# Designing a minibinder for cytidine deaminase

The target is cytidine deaminase from Pseudomonadota.

Target sequence: MSHELFEAAREAMARAYAPYSKFPVGAAIRADDGSVYVGANIENISFPQGWCAEPTAIGAMIMGGGSRIEEIAVIAEKLPLCTPCGGCRQKIAEFASADTRIYLCDDQGVQKTVTMAELLPYAFETDVIG

Starting binder: GRREFYLENPLYWAERMAQFISEKFGMPGVPRIEEGDNEAILIFEAEEFGFNYEAMAQLVENMADSLREFLPDVEVDLEYDEDGNIYIRVVV

Co-folded model of the target and the binder:
């Protein structure tokens, strides 16, 4: 399971548009419909106006008919133990549950697995998983 | 036709760079920014931000190179102190 998402995220990372940082990032979602959706970061010279890999993969999921994130892998070749930023954590959380698994990857594979609750503690502990 | 402010305001670019760097490293927040005459300094305190110095230096260098292609007067310099804090100075 996690190996398939790692490979999909790695392939997506190779298609990133990251000319300004040269630090490409890829993401792969396994959605509630059983499909895998991918994204890569798309940078902008105005820096914050770029798109992260995670929201890009979410957009693909929604357009593809998926509605919930069951698992997501994030890979950054040049960033040790890259975690989603606060904004991306919230974007993932919108479609996730507390126990949604997030695979943090480098070139070698999955280096750490965390849950949504671990990335964004207390934000949704009272919510019933849908 | 452009956003004129990015050519003339070091604080504006420092804020954008701070957000970008924090996002790239998955940081819990943004660094402190101090203003000076024609400059702004991003301050990443070592205790508050976990980062790889080599990756940070490379990221900042890449960003600076990109900015210079259309902001030829921009200066971006990175320094470290003894406690491991990183200072990024932006001059426009």
């Amino acid at each position: 399971m996690s190996h398939e998402l790692f490979e999909a995220a790695r392939e997506a990372m190779a298609r990133a548009y990251a000319p300004y940082s040269k630090f490409p990032v890829g993401a792969a979602i396994r959605a509630d419909d059983g499909s895998v959706y991918v994204g890569a970061n798309i940078e902008n010279i105005s820096f914050p106006q770029g798109w992260c890999a995670e929201p890009t993969a979410i957009g693909a999921m929604i357009m593809g008919g998926g509605s919930r994130i069951e698992e997501i892998a994030v890979i950054a070749e040049k960033l040790p133990l890259c975690t989603p930023c606060g904004g991306c954590r919230q974007k993932i959380a919108e479609f996730a549950s507390a126990d949604t698994r997030i695979y943090l990857c480098d070139d070698q594979g999955v280096q750490k697995t965390v849950t949504m609750a671990e990335l964004l503690p207390y934000a949704f502990e009272t919510d019933v998983i849908g | 036709g452009r956003r004129e402010f990015y050519l003339e305001n070091p604080l504006y670019w420092a804020e954008r760079m701070a957000q970008f760097i924090s996002e790239k490293f998955g940081m819990p927040g943004v660094p402190r920014i101090e203003e000076g005459d024609n400059e702004a300094i991003l301050i990443f305190e070592a205790e508050e931000f976990g980062f790889n110095y080599e990756a940070m230096a490379q990221l900042v260098e890449n960003m600076a190179d990109s900015l210079r292609e259309f902001l030829p007067d921009v200066e971006v310099d990175l320094e470290y102190d003894e406690d491991g804090n990183i200072y990024i100075r932006v001059v426009v």

All structures and binding changes described here are a computational model's predictions, not observations.

## Facing the target's Ser21 and Pro48

Step 1. Asn62, in the binder's third helix, hydrogen-bonds to the backbone of target Ser21 and touches Ser21 and Lys22. What does tryptophan do in its place?

Prediction: The change is predicted to be harmful, and the model cannot place the binder reliably. A bulky ring probably cannot reproduce the small amide's fit against this loop. The starting design remains the reference, the best design so far.

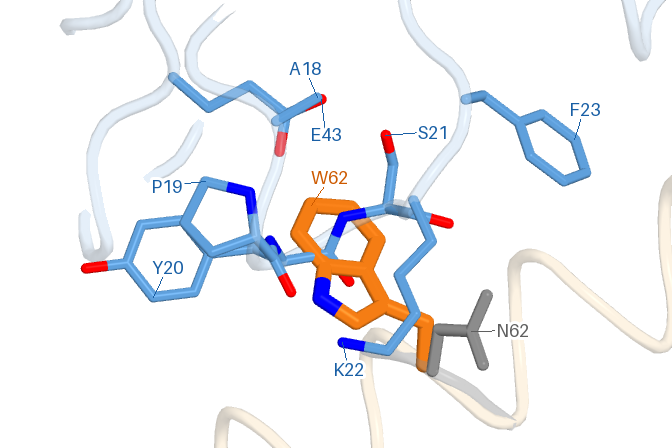
Tryptophan in place of Asn62, laid onto the earlier pose near target Ser21 and Lys22, with the old side chain gray, the new one orange and target residues blue. Only one of the repeated predictions is pictured each time, with dashes for its possible hydrogen bonds; the text follows the consensus of the predictions, so the two can differ.

Step 2. In the binder's second helix, Phe20 touches target Ser21, Glu43 and Phe47, while Glu23 meets Cys85. What if both become tryptophan?

Prediction: The pair is expected to be harmful and is dropped. The binding arrangement becomes uncertain, perhaps because large rings a turn apart crowd the interface.

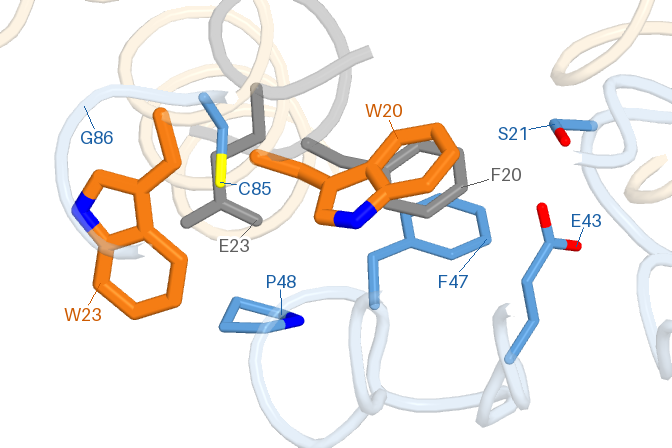
Tryptophans in place of Phe20 and Glu23, with target Ser21, Glu43, Phe47 and Cys85.

Step 3. Binder Arg16 and Gln19, also in the second helix, both rest against target Pro48. How do tyrosine at 16 and asparagine at 19 fare?

Prediction: Together they are predicted to be harmful, leaving no dependable pose, so the reference stands. Tyrosine may be too bulky or asparagine too short.

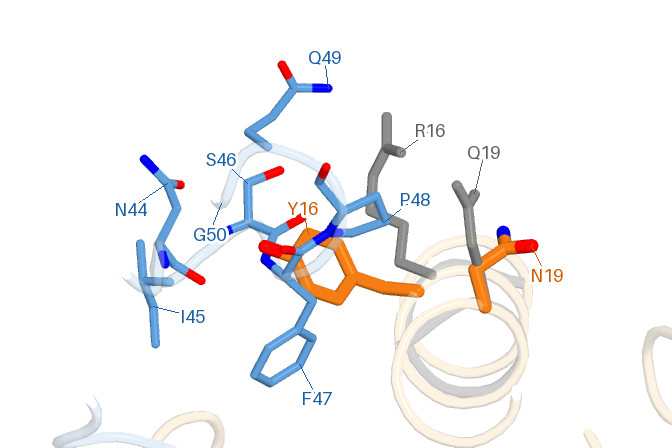
Tyrosine in place of Arg16 and asparagine in place of Gln19, laid onto the earlier pose near target Phe47 and Pro48.

## Around the target's Cys85 and Phe23

Step 4. Binder Glu23 touches target Cys85, and Leu59, in the third helix, touches target Ser21 and Phe23. What follows from arginine in place of Glu23 and methionine in place of Leu59?

Prediction: This combination is predicted to be helpful and becomes the reference. Arg23 reaches target Cys52 as well as Cys85, Met59 keeps leucine's partners, and binder Lys24 stops resting against target Phe23. Flexible methionine may fit the aromatic ring better, although this step cannot separate the two changes.

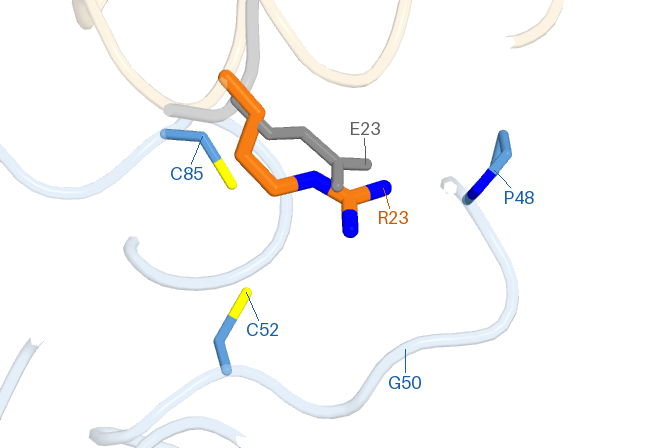
Arginine in place of Glu23, with target Cys52 and Cys85.

Step 5. Binder Phe25 touches target Leu79, Ala55 lies against Phe23, and Asn62 bonds to Ser21. What about isoleucine at 25, arginine at 55 and tryptophan at 62?

Prediction: The model finds the set very harmful, with no trustworthy placement, and it is discarded. Tryptophan was already unfavorable alone; losing a ring at 25 or adding bulk at 55 may compound that.

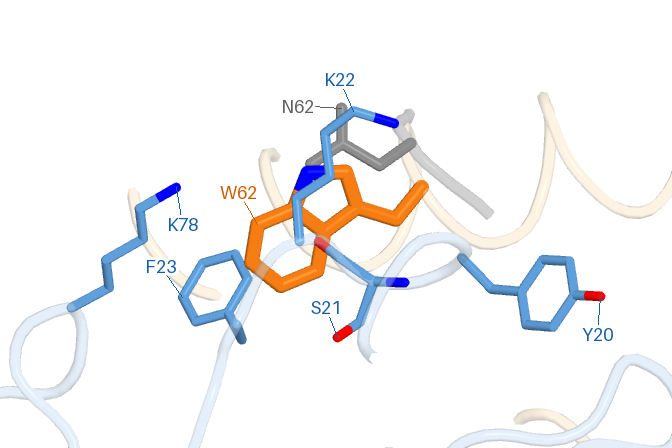
Tryptophan in place of Asn62, laid onto the earlier pose near target Ser21, Lys22 and Phe23.

Step 6. Binder Met59 lies against target Ser21 and Phe23. Can isoleucine take its place?

Prediction: This change alone is predicted to be very harmful, and Met59 stays. The pose becomes unreliable. Unlike leucine and methionine, isoleucine branches right beside the backbone, which probably suits both the helix and this contact less well.

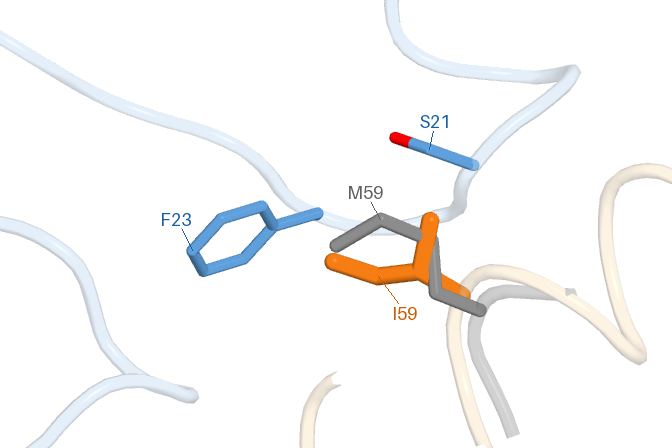
Isoleucine in place of Met59, with target Ser21 and Phe23.

Step 7. Binder Arg23 touches target Cys52 and Cys85. What does aspartate, shorter and oppositely charged, do there?

Prediction: It is predicted to be harmless but no better, so Arg23 remains. Asp23 retains only Cys85. Neither positive charge nor the Cys52 contact seems essential, which indirectly points to Met59 in step 4.

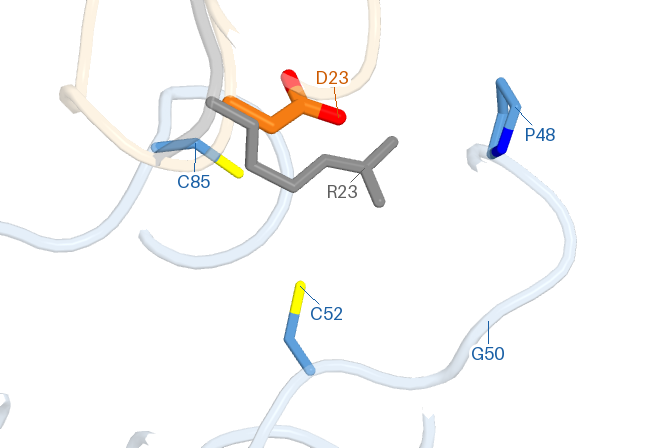
Aspartate in place of Arg23, with target Cys52 and Cys85.

## Around the target's Tyr20 and Ile45 to Pro48

Step 8. Ser66, in the binder's third helix, touches target Tyr20. What happens with proline in its place?

Prediction: Proline is expected to be very harmful and is rejected. The model gives no clear binding arrangement. Lacking a backbone amide hydrogen, proline likely distorts a helix that carries much of the interface.

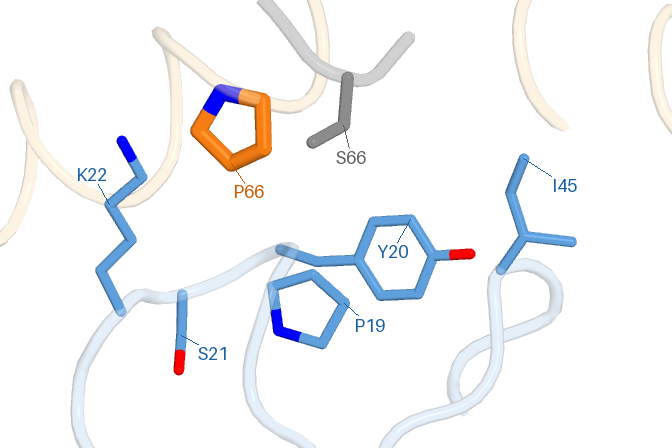
Proline in place of Ser66, with target Pro19 and Tyr20.

Step 9. Leu67, next along the binder, sits against target Phe47. How does phenylalanine compare?

Prediction: The swap is predicted to be harmful, with the binder's position left in doubt, and Leu67 stays. Aromatic rings can pair well, but this space may be too tight for another.

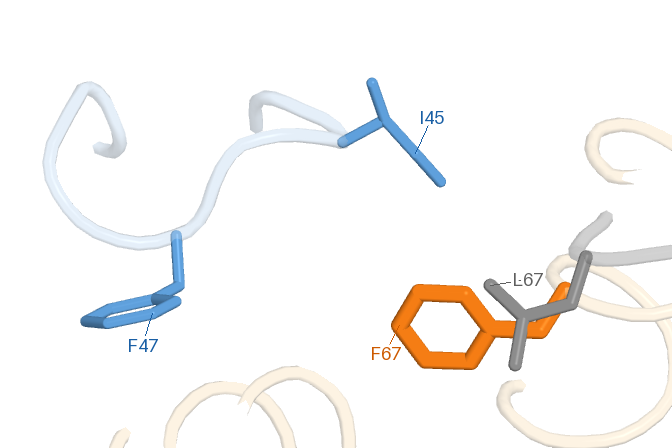
Phenylalanine in place of Leu67, with target Ile45 and Phe47.

Step 10. In the binder's second helix, Met17 touches target Phe47 and Phe25 touches Leu79. What do tyrosine in place of Met17 and threonine in place of Phe25 do?

Prediction: The computed effect is harmful, so neither is kept. No convincing pose emerges. Tyrosine might crowd Phe47, or threonine might offer Leu79 too little nonpolar surface.

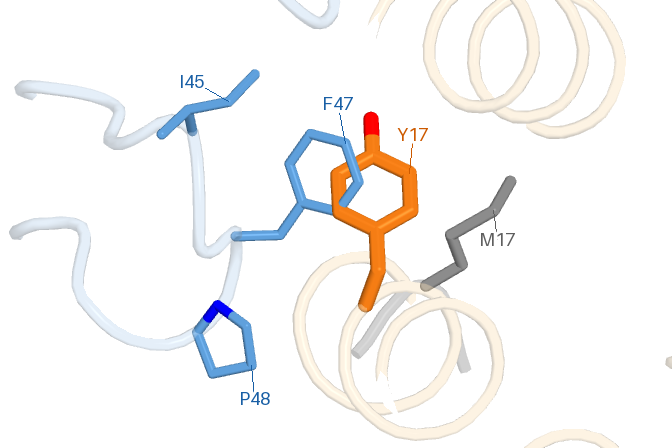
Tyrosine in place of Met17, laid onto the earlier pose near target Phe47 and Pro48.

Step 11. Binder Arg16 rests against target Pro48. What is the effect of serine in its place?

Prediction: Serine is predicted to be very helpful, giving a new reference. It still touches Pro48, while contacts shift elsewhere: binder Phe51 gains target Pro80, and binder Phe70 gains target Tyr20. On the binder, Trp13 loses target Phe47, Phe20 loses target Glu43, and Lys24 loses its hydrogen bond to the backbone of target Phe23. Removing a long side chain may let the whole binder settle into a better position.

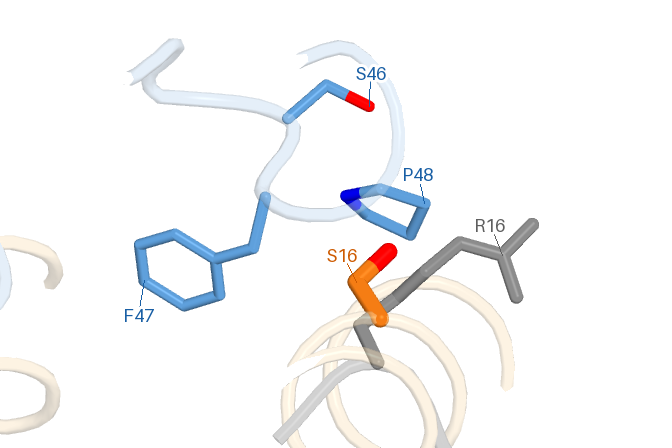
Serine in place of Arg16, with target Ser46, Phe47 and Pro48.

Step 12. Binder Tyr12 now hydrogen-bonds to target Ser46, Trp13 grazes Ile45 and Ser46, and Ser66 touches Tyr20 and bonds to its backbone. What about glutamate at 12, methionine at 13 and threonine at 66?

Prediction: Taken together, they are predicted to be very harmful and are set aside. The model cannot settle on a pose. Losing the second helix's aromatic rings or adding a branch beside Tyr20 could be responsible.

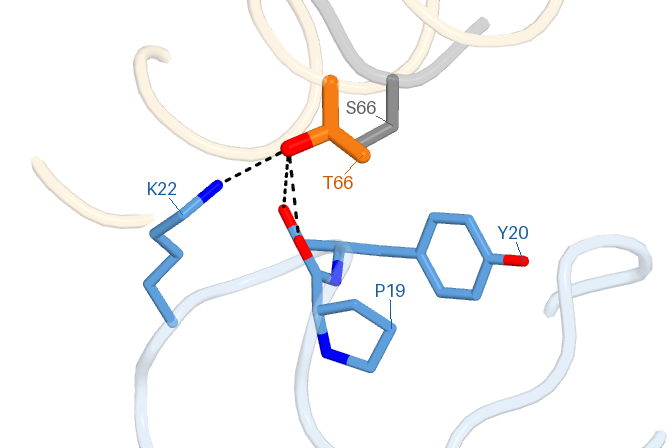
Threonine in place of Ser66, with target Pro19, Tyr20 and Lys22.

Step 13. Binder Tyr12 bonds to target Ser46, and Leu67 meets Phe47. How do methionine in place of Tyr12 and valine in place of Leu67 fare?

Prediction: This pair is expected to be very harmful, leaving the reference unchanged. Neither new residue holds a lasting contact with the target, and binder Gln19 loses Pro48. Methionine lacks tyrosine's hydroxyl, and valine is probably too short to reach Phe47.

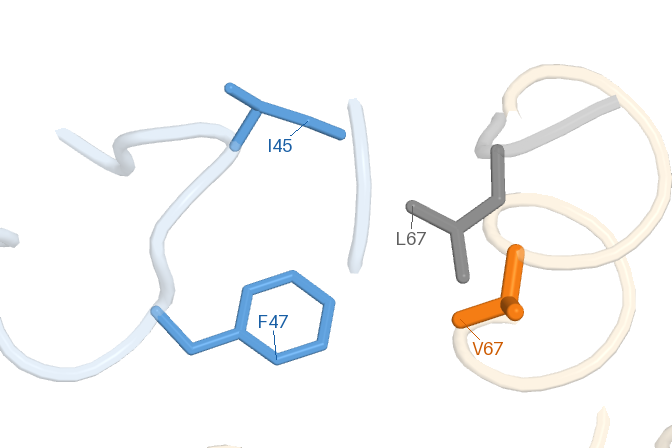
Valine in place of Leu67, with target Ile45 and Phe47.

Step 14. Binder Ser16 touches target Pro48, while Asn52, in the third helix, only brushes Pro80. What if both become phenylalanine?

Prediction: The model rates this as very harmful, with no reliable placement, and neither change is retained. Crowding at 16 would agree with steps 3 and 11, but the ring at 52 could also contribute.

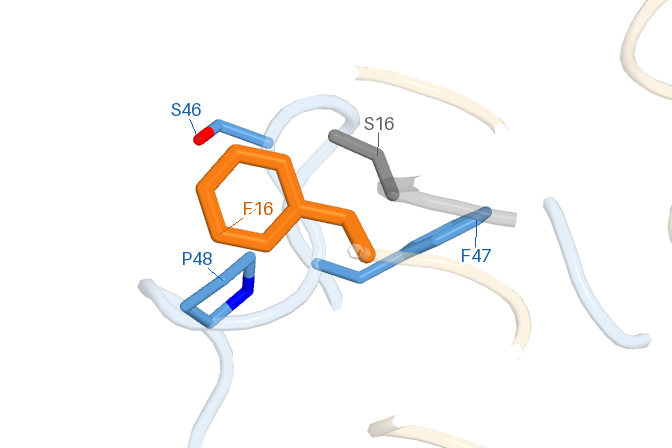
Phenylalanine in place of Ser16, with target Phe47 and Pro48.

## Along the binder's third helix

Step 15. Binder Met59 still touches target Ser21 and Phe23. What does isoleucine do in its place now that the reference carries Ser16?

Prediction: Again it is predicted to be very harmful, the pose is uncertain, and Met59 stays. The same result in both backgrounds suggests a local problem with side-chain shape.

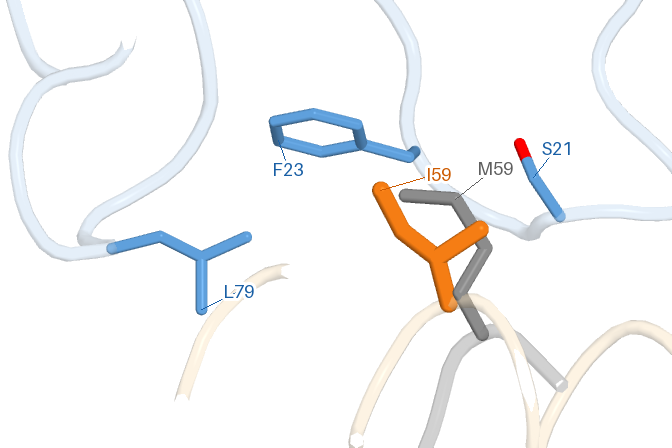
Isoleucine in place of Met59, with target Ser21, Phe23 and Leu79.

Step 16. Arg2, in the binder's first helix, has no lasting target contact; Ala55 and Met59 both touch target Phe23. What comes of proline at 2, serine at 55 and isoleucine at 59?

Prediction: The trio is predicted to be very harmful and is dropped, with no dependable pose. Isoleucine alone does comparable damage, so little can be learned about the other changes.

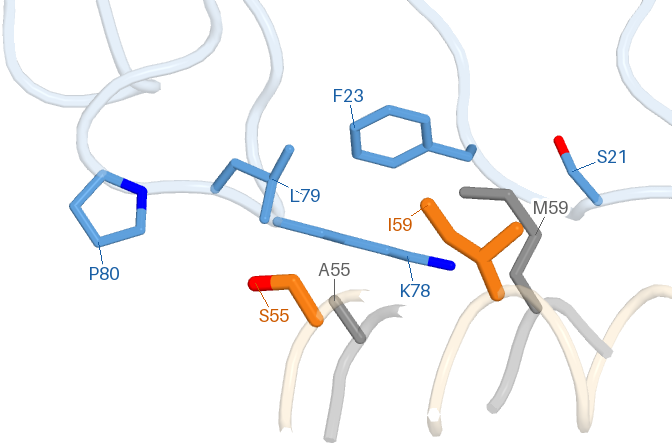
Isoleucine in place of Met59 and serine in place of Ala55, with target Ser21, Phe23 and Leu79.

Step 17. Binder Ser66 touches target Tyr20 and hydrogen-bonds to its backbone. What happens with alanine in its place?

Prediction: Alanine is expected to be harmless, though without gain, so Ser66 remains. It keeps the Tyr20 contact but loses the hydrogen bond. Being small and compatible with a helix seems to matter more here than the hydroxyl.

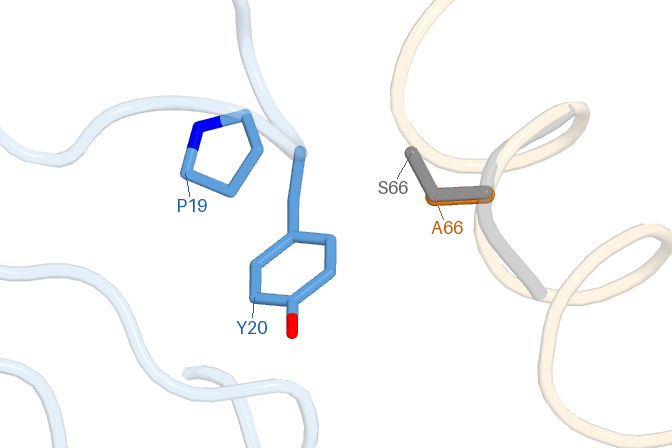
Alanine in place of Ser66, with target Pro19 and Tyr20.

Step 18. Leu7, in the binder's first helix, has no regular target contact, Gln58 touches target Phe23, and Phe70 touches Tyr20 and Ile45. What about tyrosine at 7, glutamate at 58 and histidine at 70?

Prediction: The combination is predicted to be helpful and becomes the reference. Glu58 keeps Phe23 and adds a salt bridge to target Lys78. His70 retains phenylalanine's partners, and Tyr7 makes no steady contact. The charge pair is a plausible reason, but none of these changes is tested alone.

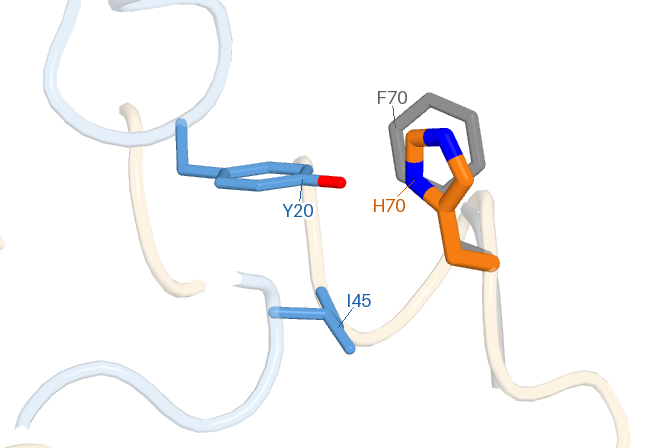
Histidine in place of Phe70, with target Tyr20 and Ile45.

## The whole interface

The design from step 18 is the best overall, carrying Tyr7, Ser16, Arg23, Glu58, Met59 and His70. It is predicted to bind far better than the start, and the model is confident of its interface.

Final binder: GRREFYYENPLYWAESMAQFISRKFGMPGVPRIEEGDNEAILIFEAEEFGFNYEAMAEMVENMADSLREHLPDVEVDLEYDEDGNIYIRVVV

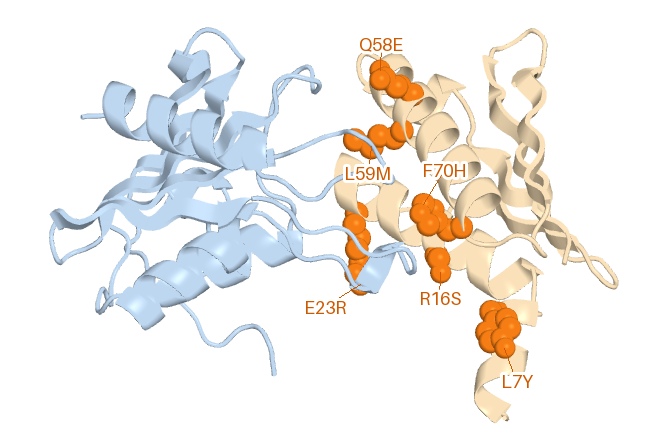
The final complex, with the target pale blue, the binder pale orange and side chains that differ from the start as orange spheres.

The predictions favor a binder that fits closely around the target's exposed rings. Target Phe47 is met by the binder's nonpolar Met17, Phe20, Met63 and Leu67, and leucine seems the right size at 67. Target Phe23 is met by Ala55, Glu58 and Met59, with methionine favored at 59. Beside target Pro48, binder position 16 does best with a small residue such as serine, accompanied by Gln19.

Along the target's Tyr20 to Lys22 loop, the model favors hydrogen-bonding asparagine at binder position 62, serine or alanine at 66, and a ring at 70. At the edges, the best design sets Phe25 and Phe51 against target Leu79 and Pro80, Tyr12 against target Ser46, and an acidic residue at 58 opposite target Lys78, though these contributions are not isolated. Binder position 23 tolerates either charge.

The predictions argue against isoleucine at binder position 59, tryptophan at 62, proline at 66 and phenylalanine at 67. Evidence from combined changes also discourages large rings at 16 and removing the rings at 12 and 25.